The target was a flavin reductase-like domain-containing protein from Candidatus Micrarchaeota.

Target sequence: MEYDYKLLYPRQVVLVTSQSGEKRSIIALAWHCPLSFKPPLIGIAVGKTRFSHYLITEGREFVLSIPTENMESKVMSVGSRSGKDVDKFSAFGLTPLKADVVKPPLIKECLINLECRVAAELDAGDHTLFVGEVVATHASATKDKLLFDMGGRNFFGIARE

Starting binder sequence: GKKRLKFEIDVDGDDFELGGFQTPEDIILYELEKLGLKLNSPVIFDIDIELELKNGEIKEYTLTSNDSDEVVDEVKKLKKKYKIKLIRIDAEEA

The predicted pose of the binder on its target:
Amino acid sequence: MEYDYKLLYPRQVVLVTSQSGEKRSIIALAWHCPLSFKPPLIGIAVGKTRFSHYLITEGREFVLSIPTENMESKVMSVGSRSGKDVDKFSAFGLTPLKADVVKPPLIKECLINLECRVAAELDAGDHTLFVGEVVATHASATKDKLLFDMGGRNFFGIARE
Amino acid sequence: GKKRLKFEIDVDGDDFELGGFQTPEDIILYELEKLGLKLNSPVIFDIDIELELKNGEIKEYTLTSNDSDEVVDEVKKLKKKYKIKLIRIDAEEA
Repeated sequence: MEYDYKLLYPRQVVLVTSQSGEKRSIIALAWHCPLSFKPPLIGIAVGKTRFSHYLITEGREFVLSIPTENMESKVMSVGSRSGKDVDKFSAFGLTPLKADVVKPPLIKECLINLECRVAAELDAGDHTLFVGEVVATHASATKDKLLFDMGGRNFFGIARE
Repeated sequence: GKKRLKFEIDVDGDDFELGGFQTPEDIILYELEKLGLKLNSPVIFDIDIELELKNGEIKEYTLTSNDSDEVVDEVKKLKKKYKIKLIRIDAEEA
């Protein structure tokens, strides 16, 4: 059996906001992980050709935001367009909130928002692994299902306790 | 009532790191399947394809189809013919 990265699926979908100067974007991704408790570190893998890769590289900050199952359409719209050409917040009905520490905005509609500063990068072939230190945490008390990428052209909702 | 769907795709600038979405065609298949346009659908759709080329020109194409693979094949032909920046698709039940 040959390796196929989809063997590692299903995976939770997150949205990642980034900003450099006046330019901002949102990327939809499933390639993220917790890395450390102290300091609190998470990792995100971003393709080197993505506009968000440029913004995170230049801006050194990002917000990891956790969408709910009912945001599937908005996740698809976000992924289908480049932030180079469109402001995805206004275009797709997502509400930017000013973050406490970092420049990229929070996404109001998301269940969780983690403000991150890039602490390290690792060259991972056609991706960069950005290691982000979590510098602020926002969580809703709302009990909504999380969105999971099943590895095909399909998603599934999973309840959180 | 008649089903209708409109969506837009940046050809070279998508912002996905998701498992099933590697090409514009994957997005087209996803959206058309949500509308009910699959292989040999019992329902026929009128599909308008608008291209914004990298040089700013606009091209418009129409087809009538009950088969999402026909829509994808047309897009593939158009991608070979033009340097496309943006694809807009408007699909409506005939």

All structures and outcomes were computed rather than measured.

## Lysine at 26

With lysine in place of the binder's Asp26, the mutant was predicted to perform far worse than the starting design. The helical aspartate had rested against target Arg153, whereas the mutant could not be placed reliably. Repulsion between lysine and arginine was a plausible cause.

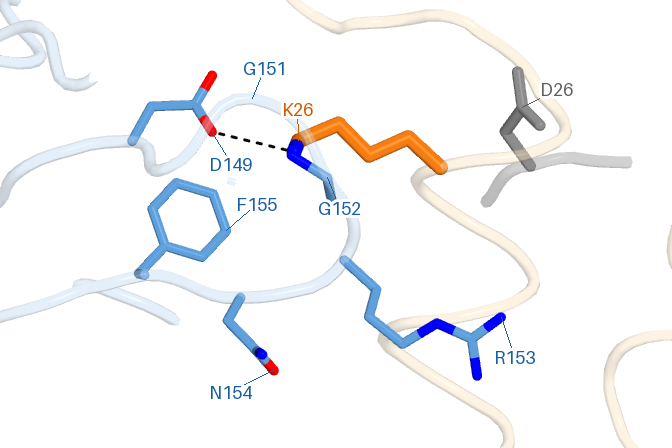
Lysine (orange) in place of Asp26 (gray), with target residues in blue, including Arg153 and Phe155. Only one of the repeated predictions is pictured each time, with dashes for its possible hydrogen bonds; the text goes by what most predictions agree on, which may be fewer bonds.

## Tyrosine at 21

Putting tyrosine in place of Phe21 was expected to weaken binding. The loop ring still lay against target Met76, Arg153 and Phe155, and gained hydrogen bonds to the backbone of Arg153 and Asn154. These may not have repaid the cost of stripping water from the hydroxyl.

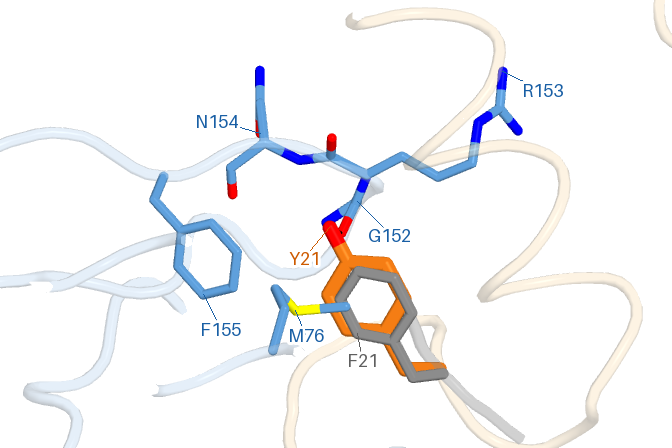
Tyrosine in place of Phe21, with target Met76, Arg153, Asn154 and Phe155.

## Leucine at 10

When leucine stood in place of Asp10, predicted binding fell sharply. This strand position kept its backbone hydrogen bond with target Ser80, but lost a salt bridge to Arg81 and a hydrogen bond to the Ser82 backbone. Those polar links apparently outweighed any repulsion from nearby target Asp85.

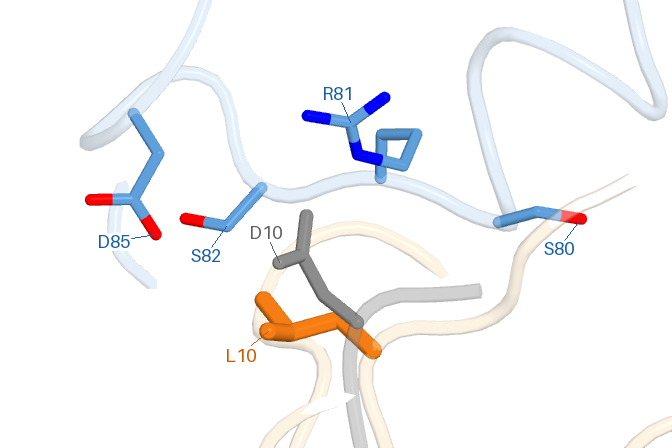
Leucine in place of Asp10, with target Ser80, Arg81, Ser82 and Asp85.

## Glutamate at 15, lysine at 39

With glutamate in place of Asp15 and lysine in place of Leu39, the target was predicted to be held far more tightly, and this mutant became the working design. Loop residue 15 retained hydrogen bonds to target Ser25 and Ser52 and a salt bridge to Lys88. The longer side chain also reached Phe51 and bonded to the backbone of Ser52 and Gly83. Neither residue at 39 made lasting target contact. Better reach at 15 was a plausible explanation, although the replacements were not tested separately.

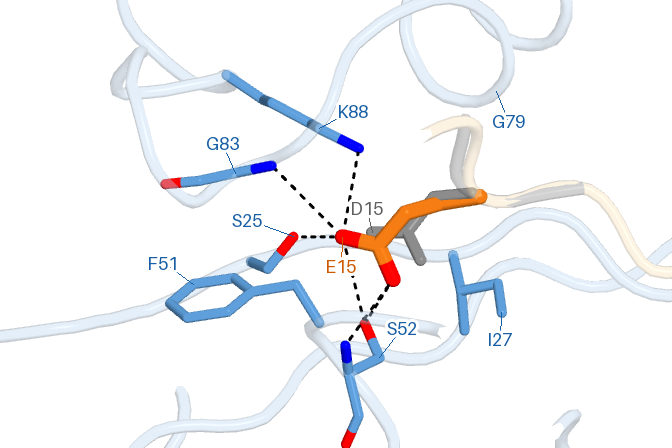
Glutamate in place of Asp15, with target Ser25, Phe51, Ser52, Gly83 and Lys88.

## Leucine at 17

The mutant with leucine in place of Glu17 looked like a large step backward in the predictions. The loop glutamate had formed a salt bridge with target Arg50 and hydrogen bonds to His127 and the Gly47 backbone. Leucine merely leaned on Trp31 and His127, and backbone pairing with Ala28 and Ala30 vanished, suggesting that the carboxylate helped seat the loop.

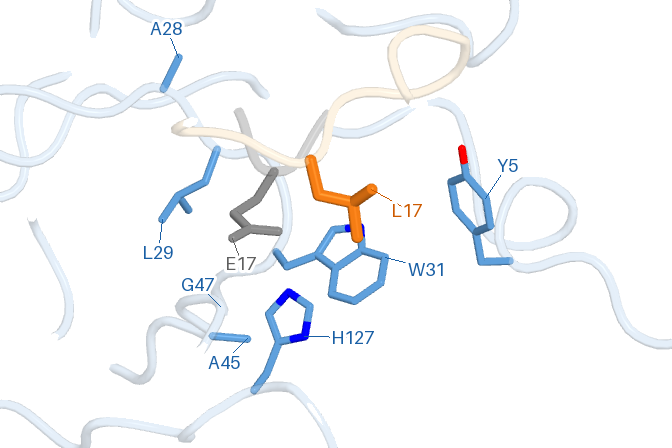
Leucine in place of Glu17, with target Ala28, Trp31, Gly47 and His127.

## Valine at 16, phenylalanine at 18

The form with valine in place of Phe16 and phenylalanine in place of Leu18 was predicted to perform far worse than the working design. Valine lost contact with target Ser80 but gained a backbone hydrogen bond with Gly79. Phe18 kept leucine's partners and added target Val75 and Met76. Crowding was conceivable, but the contacts neither explained the loss nor singled out either replacement.

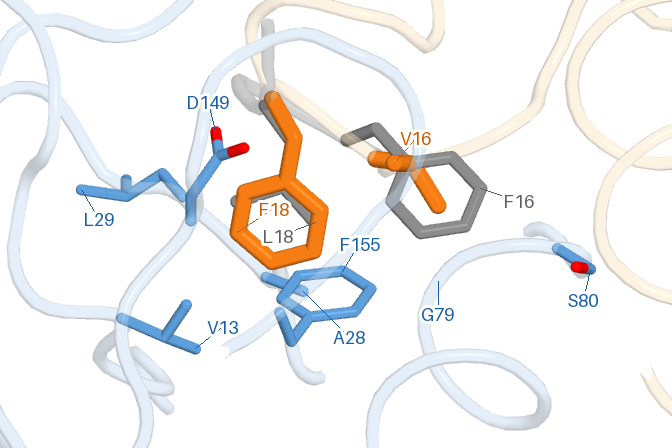
Valine in place of Phe16 and phenylalanine in place of Leu18, with target Val13, Leu29, Gly79 and Phe155.

## Tyrosine at 9, valine at 15

Introducing tyrosine in place of Ile9 and valine in place of Glu15 was expected to make binding weaker. On the first strand, tyrosine settled against target Ser80, which isoleucine had only grazed. Valine touched just Gly79, and the loss of glutamate's polar network seemed the likelier cause.

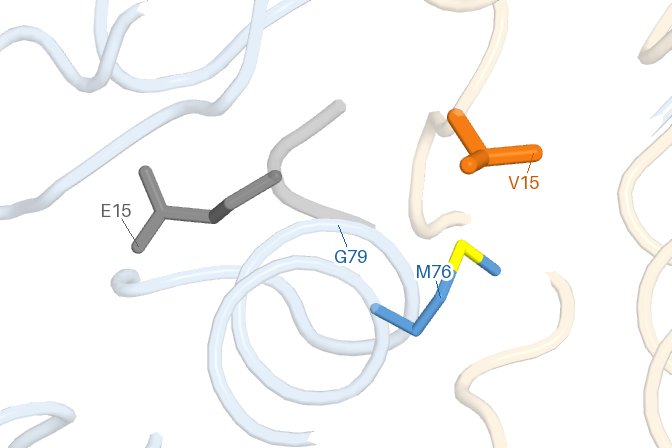
Valine in place of Glu15, with target Met76 and Gly79 and the old binder laid onto the new pose.

## Aspartate at 8, glutamine at 15

When aspartate went in place of Glu8 and glutamine in place of Glu15, computed binding declined. Strand residue 8 kept its salt bridge to target Arg81, but glutamine only brushed Ile27, Arg50 and Gly79. Since glutamine resembles glutamate in size, this hinted that position 15 needed the charge.

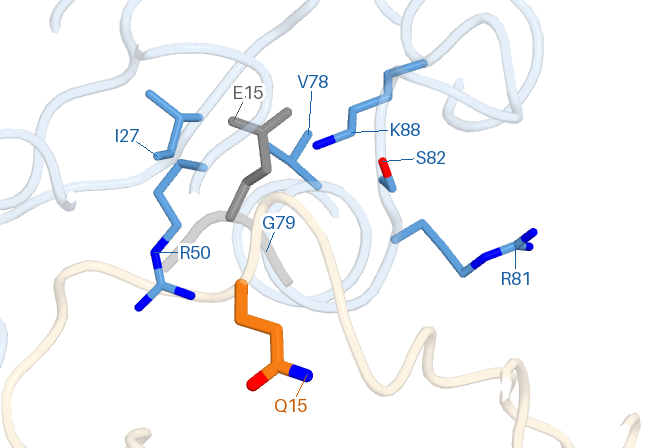
Glutamine in place of Glu15, with target Ile27, Arg50, Gly79 and Lys88.

## Lysine at 18

With lysine in place of Leu18, the predicted hold on the target was far weaker. The loop leucine had nestled among target Val13, Ala28, Leu29, Ala30, Asp149 and Phe155, while the mutant yielded no dependable arrangement. This largely nonpolar pocket probably could not accommodate a charge.

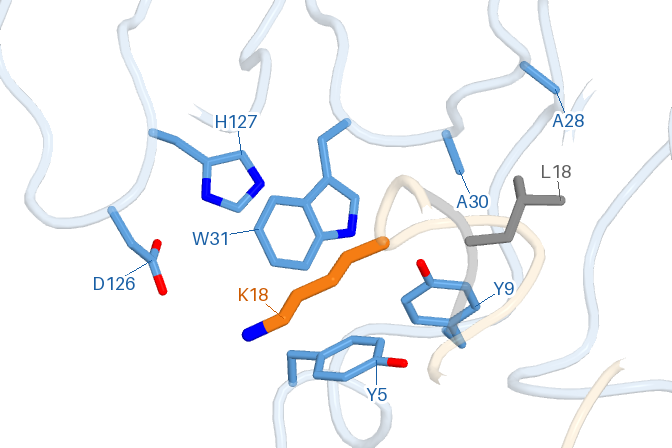
Lysine in place of Leu18, with target Tyr5, Tyr9, Ala28, Ala30 and Trp31.

## Alanine at 21

Alanine in place of Phe21 looked like a major setback in the model. The ring's packing against target Met76, Arg153 and Phe155 dwindled to a faint touch on Met76. Binder Gly20, Gln22 and Asp26 also lost contacts, suggesting that the ring braced its surroundings.

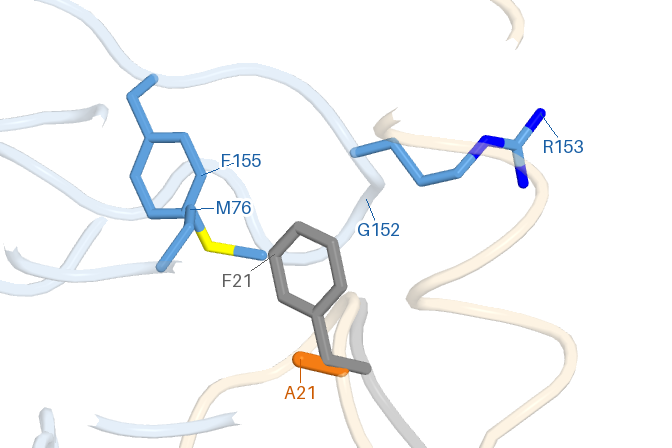
Alanine in place of Phe21, with target Met76, Arg153 and Phe155.

## Glutamate at 18

The form with glutamate in place of Leu18 was predicted to fare far worse against the target. As with lysine, leucine's snug packing gave way to an uncertain placement, so the pocket appeared to reject either charge.

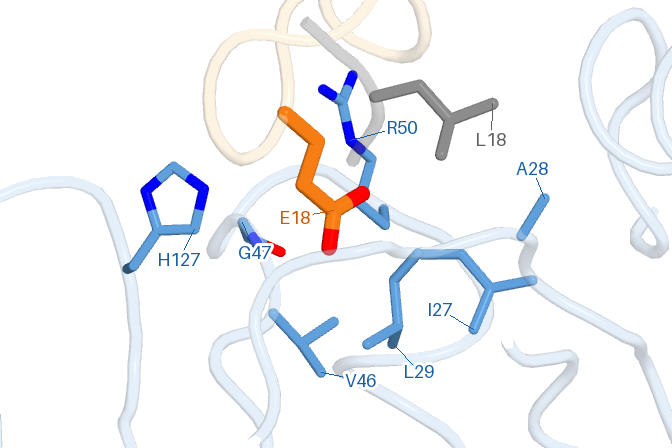
Glutamate in place of Leu18, laid onto the earlier design's pose, with target Ala28, Leu29, Arg50 and His127.

## Leucine at 15

Placing leucine where Glu15 had been was expected to loosen binding. Leucine lay against target Met76 and Gly79 but gave up the bonds to Ser25, Ser52 and Lys88. Binder Asp14 switched its salt bridge from target Arg50 to Lys88, apparently without making up the loss.

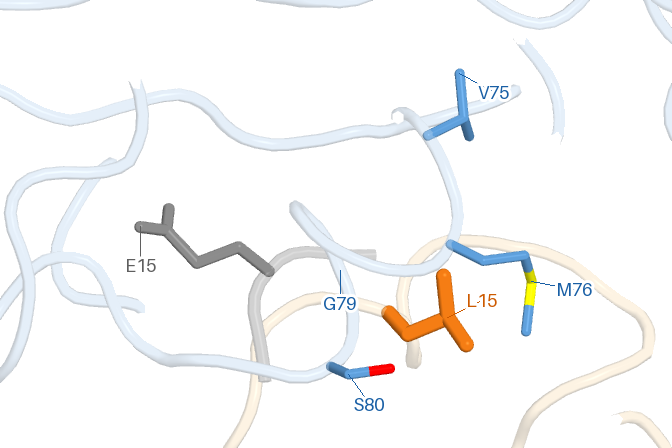
Leucine in place of Glu15, with target Met76 and Gly79 and the old binder laid onto the new pose.

## Arginine at 15, valine at 17

With arginine in place of Glu15 and valine in place of Glu17, predicted binding dropped steeply. Arg15 made only a backbone hydrogen bond to target Arg50, and Val17 lay against Tyr5 and Trp31. Both acidic anchors were gone, and their shares of the loss could not be separated.

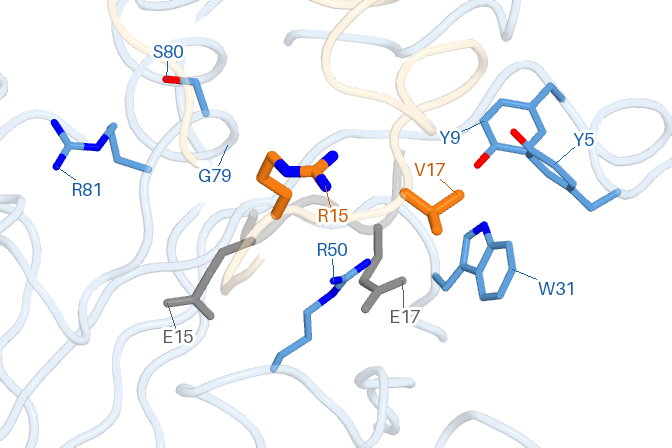
Arginine in place of Glu15 and valine in place of Glu17, with target Tyr5, Trp31 and Arg50.

## Glutamate at 10, valine at 15

Given glutamate in place of Asp10 and valine in place of Glu15, the binder was predicted to hold the target far more weakly. Glu10 reproduced aspartate's contacts, while valine again reached only target Gly79. The missing carboxylate probably contributed, but the contacts did not explain why the loss exceeded that of the earlier Val15 mutant.

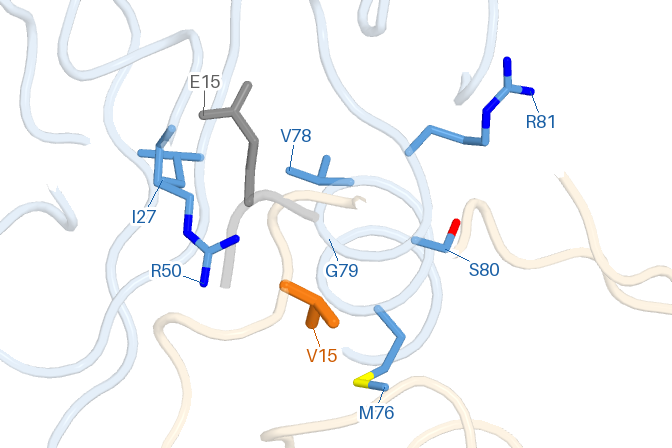
Valine in place of Glu15, with target Ile27, Arg50, Met76 and Gly79.

## Arginine at 22

Arginine in place of Gln22 looked about even in the predictions, and the working design stood. This loop position lost its hydrogen bond to target Tyr5, and binder Gly20 lost its bond to target Gly151. Neither link seemed essential.

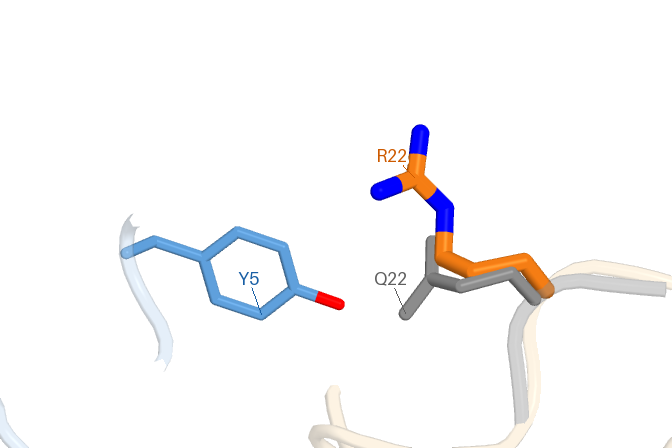
Arginine in place of Gln22, with target Tyr5.

## Isoleucine at 15, asparagine at 30

The form with isoleucine in place of Glu15 and asparagine in place of Tyr30 was predicted to perform far worse. No trustworthy complex emerged. The helical tyrosine had bonded to target Glu72 and covered Met76 and Phe155. Losing these contacts, glutamate's network, or both could have been responsible.

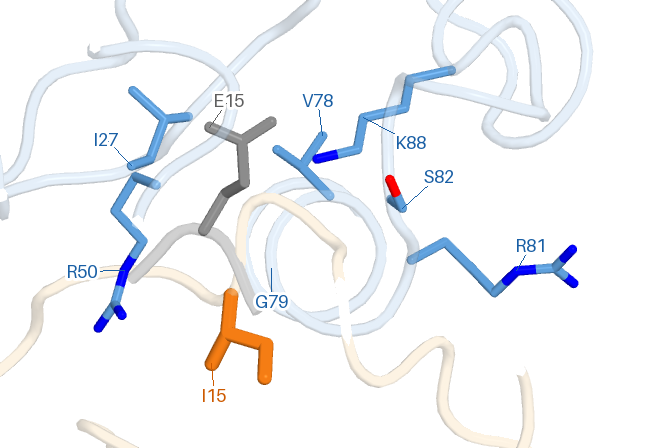
Isoleucine in place of Glu15, with target Ile27, Arg50, Gly79 and Lys88.

## Glycine at 14

Putting glycine in place of Asp14 was expected to tighten binding, and this mutant became the working design. The loop residue traded its salt bridge with target Arg50 for a backbone hydrogen bond to the same arginine. Glycine may have eased the turn, though the contacts alone did not account for the gain.

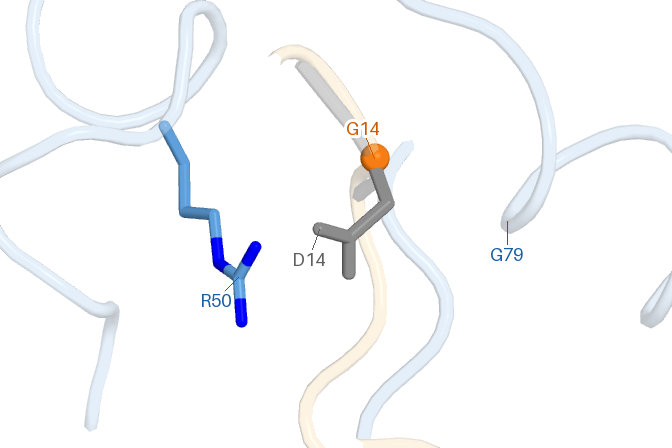
Glycine in place of Asp14, with target Arg50 and Gly79.

## Leucine at 16

When leucine stood in place of Phe16, predicted binding rose, and the replacement was kept. This loop residue still lay against target Met76 and Gly79, left Ser80, and moved its backbone hydrogen bond from Arg50 to Gly79. Binder Glu15 and Glu17 gained packing, so the smaller side chain may have let the loop settle more closely.

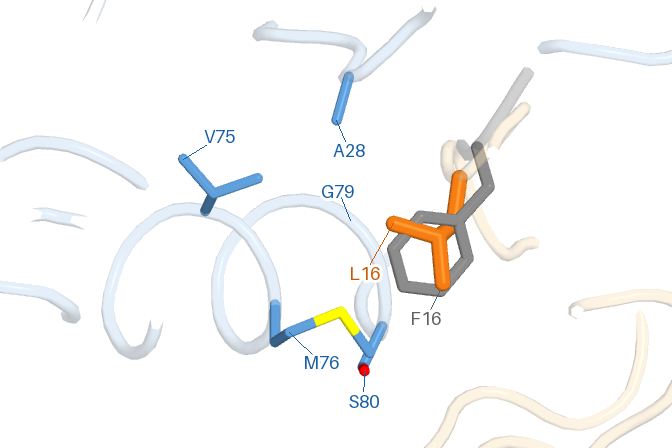
Leucine in place of Phe16, with target Met76, Gly79 and Ser80.

## The design and its target

The best design carried Gly14, Glu15, Leu16 and Lys39. It had a confidently modelled interface and was predicted to bind far better than the starting design.

Final binder sequence: GKKRLKFEIDVDGGELELGGFQTPEDIILYELEKLGLKKNSPVIFDIDIELELKNGEIKEYTLTSNDSDEVVDEVKKLKKKYKIKLIRIDAEEA

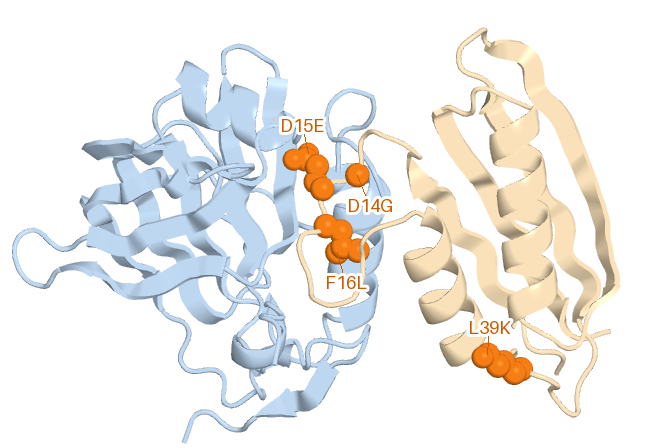
The final complex, with the target pale blue, the binder pale orange and side chains that differ from the start as orange spheres.

The predictions favored a binder loop with alternating acidic and nonpolar side chains. Glu15 served the target's polar site at Ser25, Ser52 and Lys88, and Glu17 engaged Arg50 and His127. Leu16 lay against target Met76, while Leu18 filled the pocket near Val13, Leu29 and Phe155. Glycine was preferred to aspartate at binder position 14.

Around this core, the predictions favored phenylalanine at 21 and acidic residues at 10 and 26, facing target Arg81 and Arg153. Position 22 tolerated arginine. They disfavored removing the carboxylates at 10, 15 or 17, putting either charge at 18, shrinking or hydroxylating the ring at 21, and placing lysine at 26.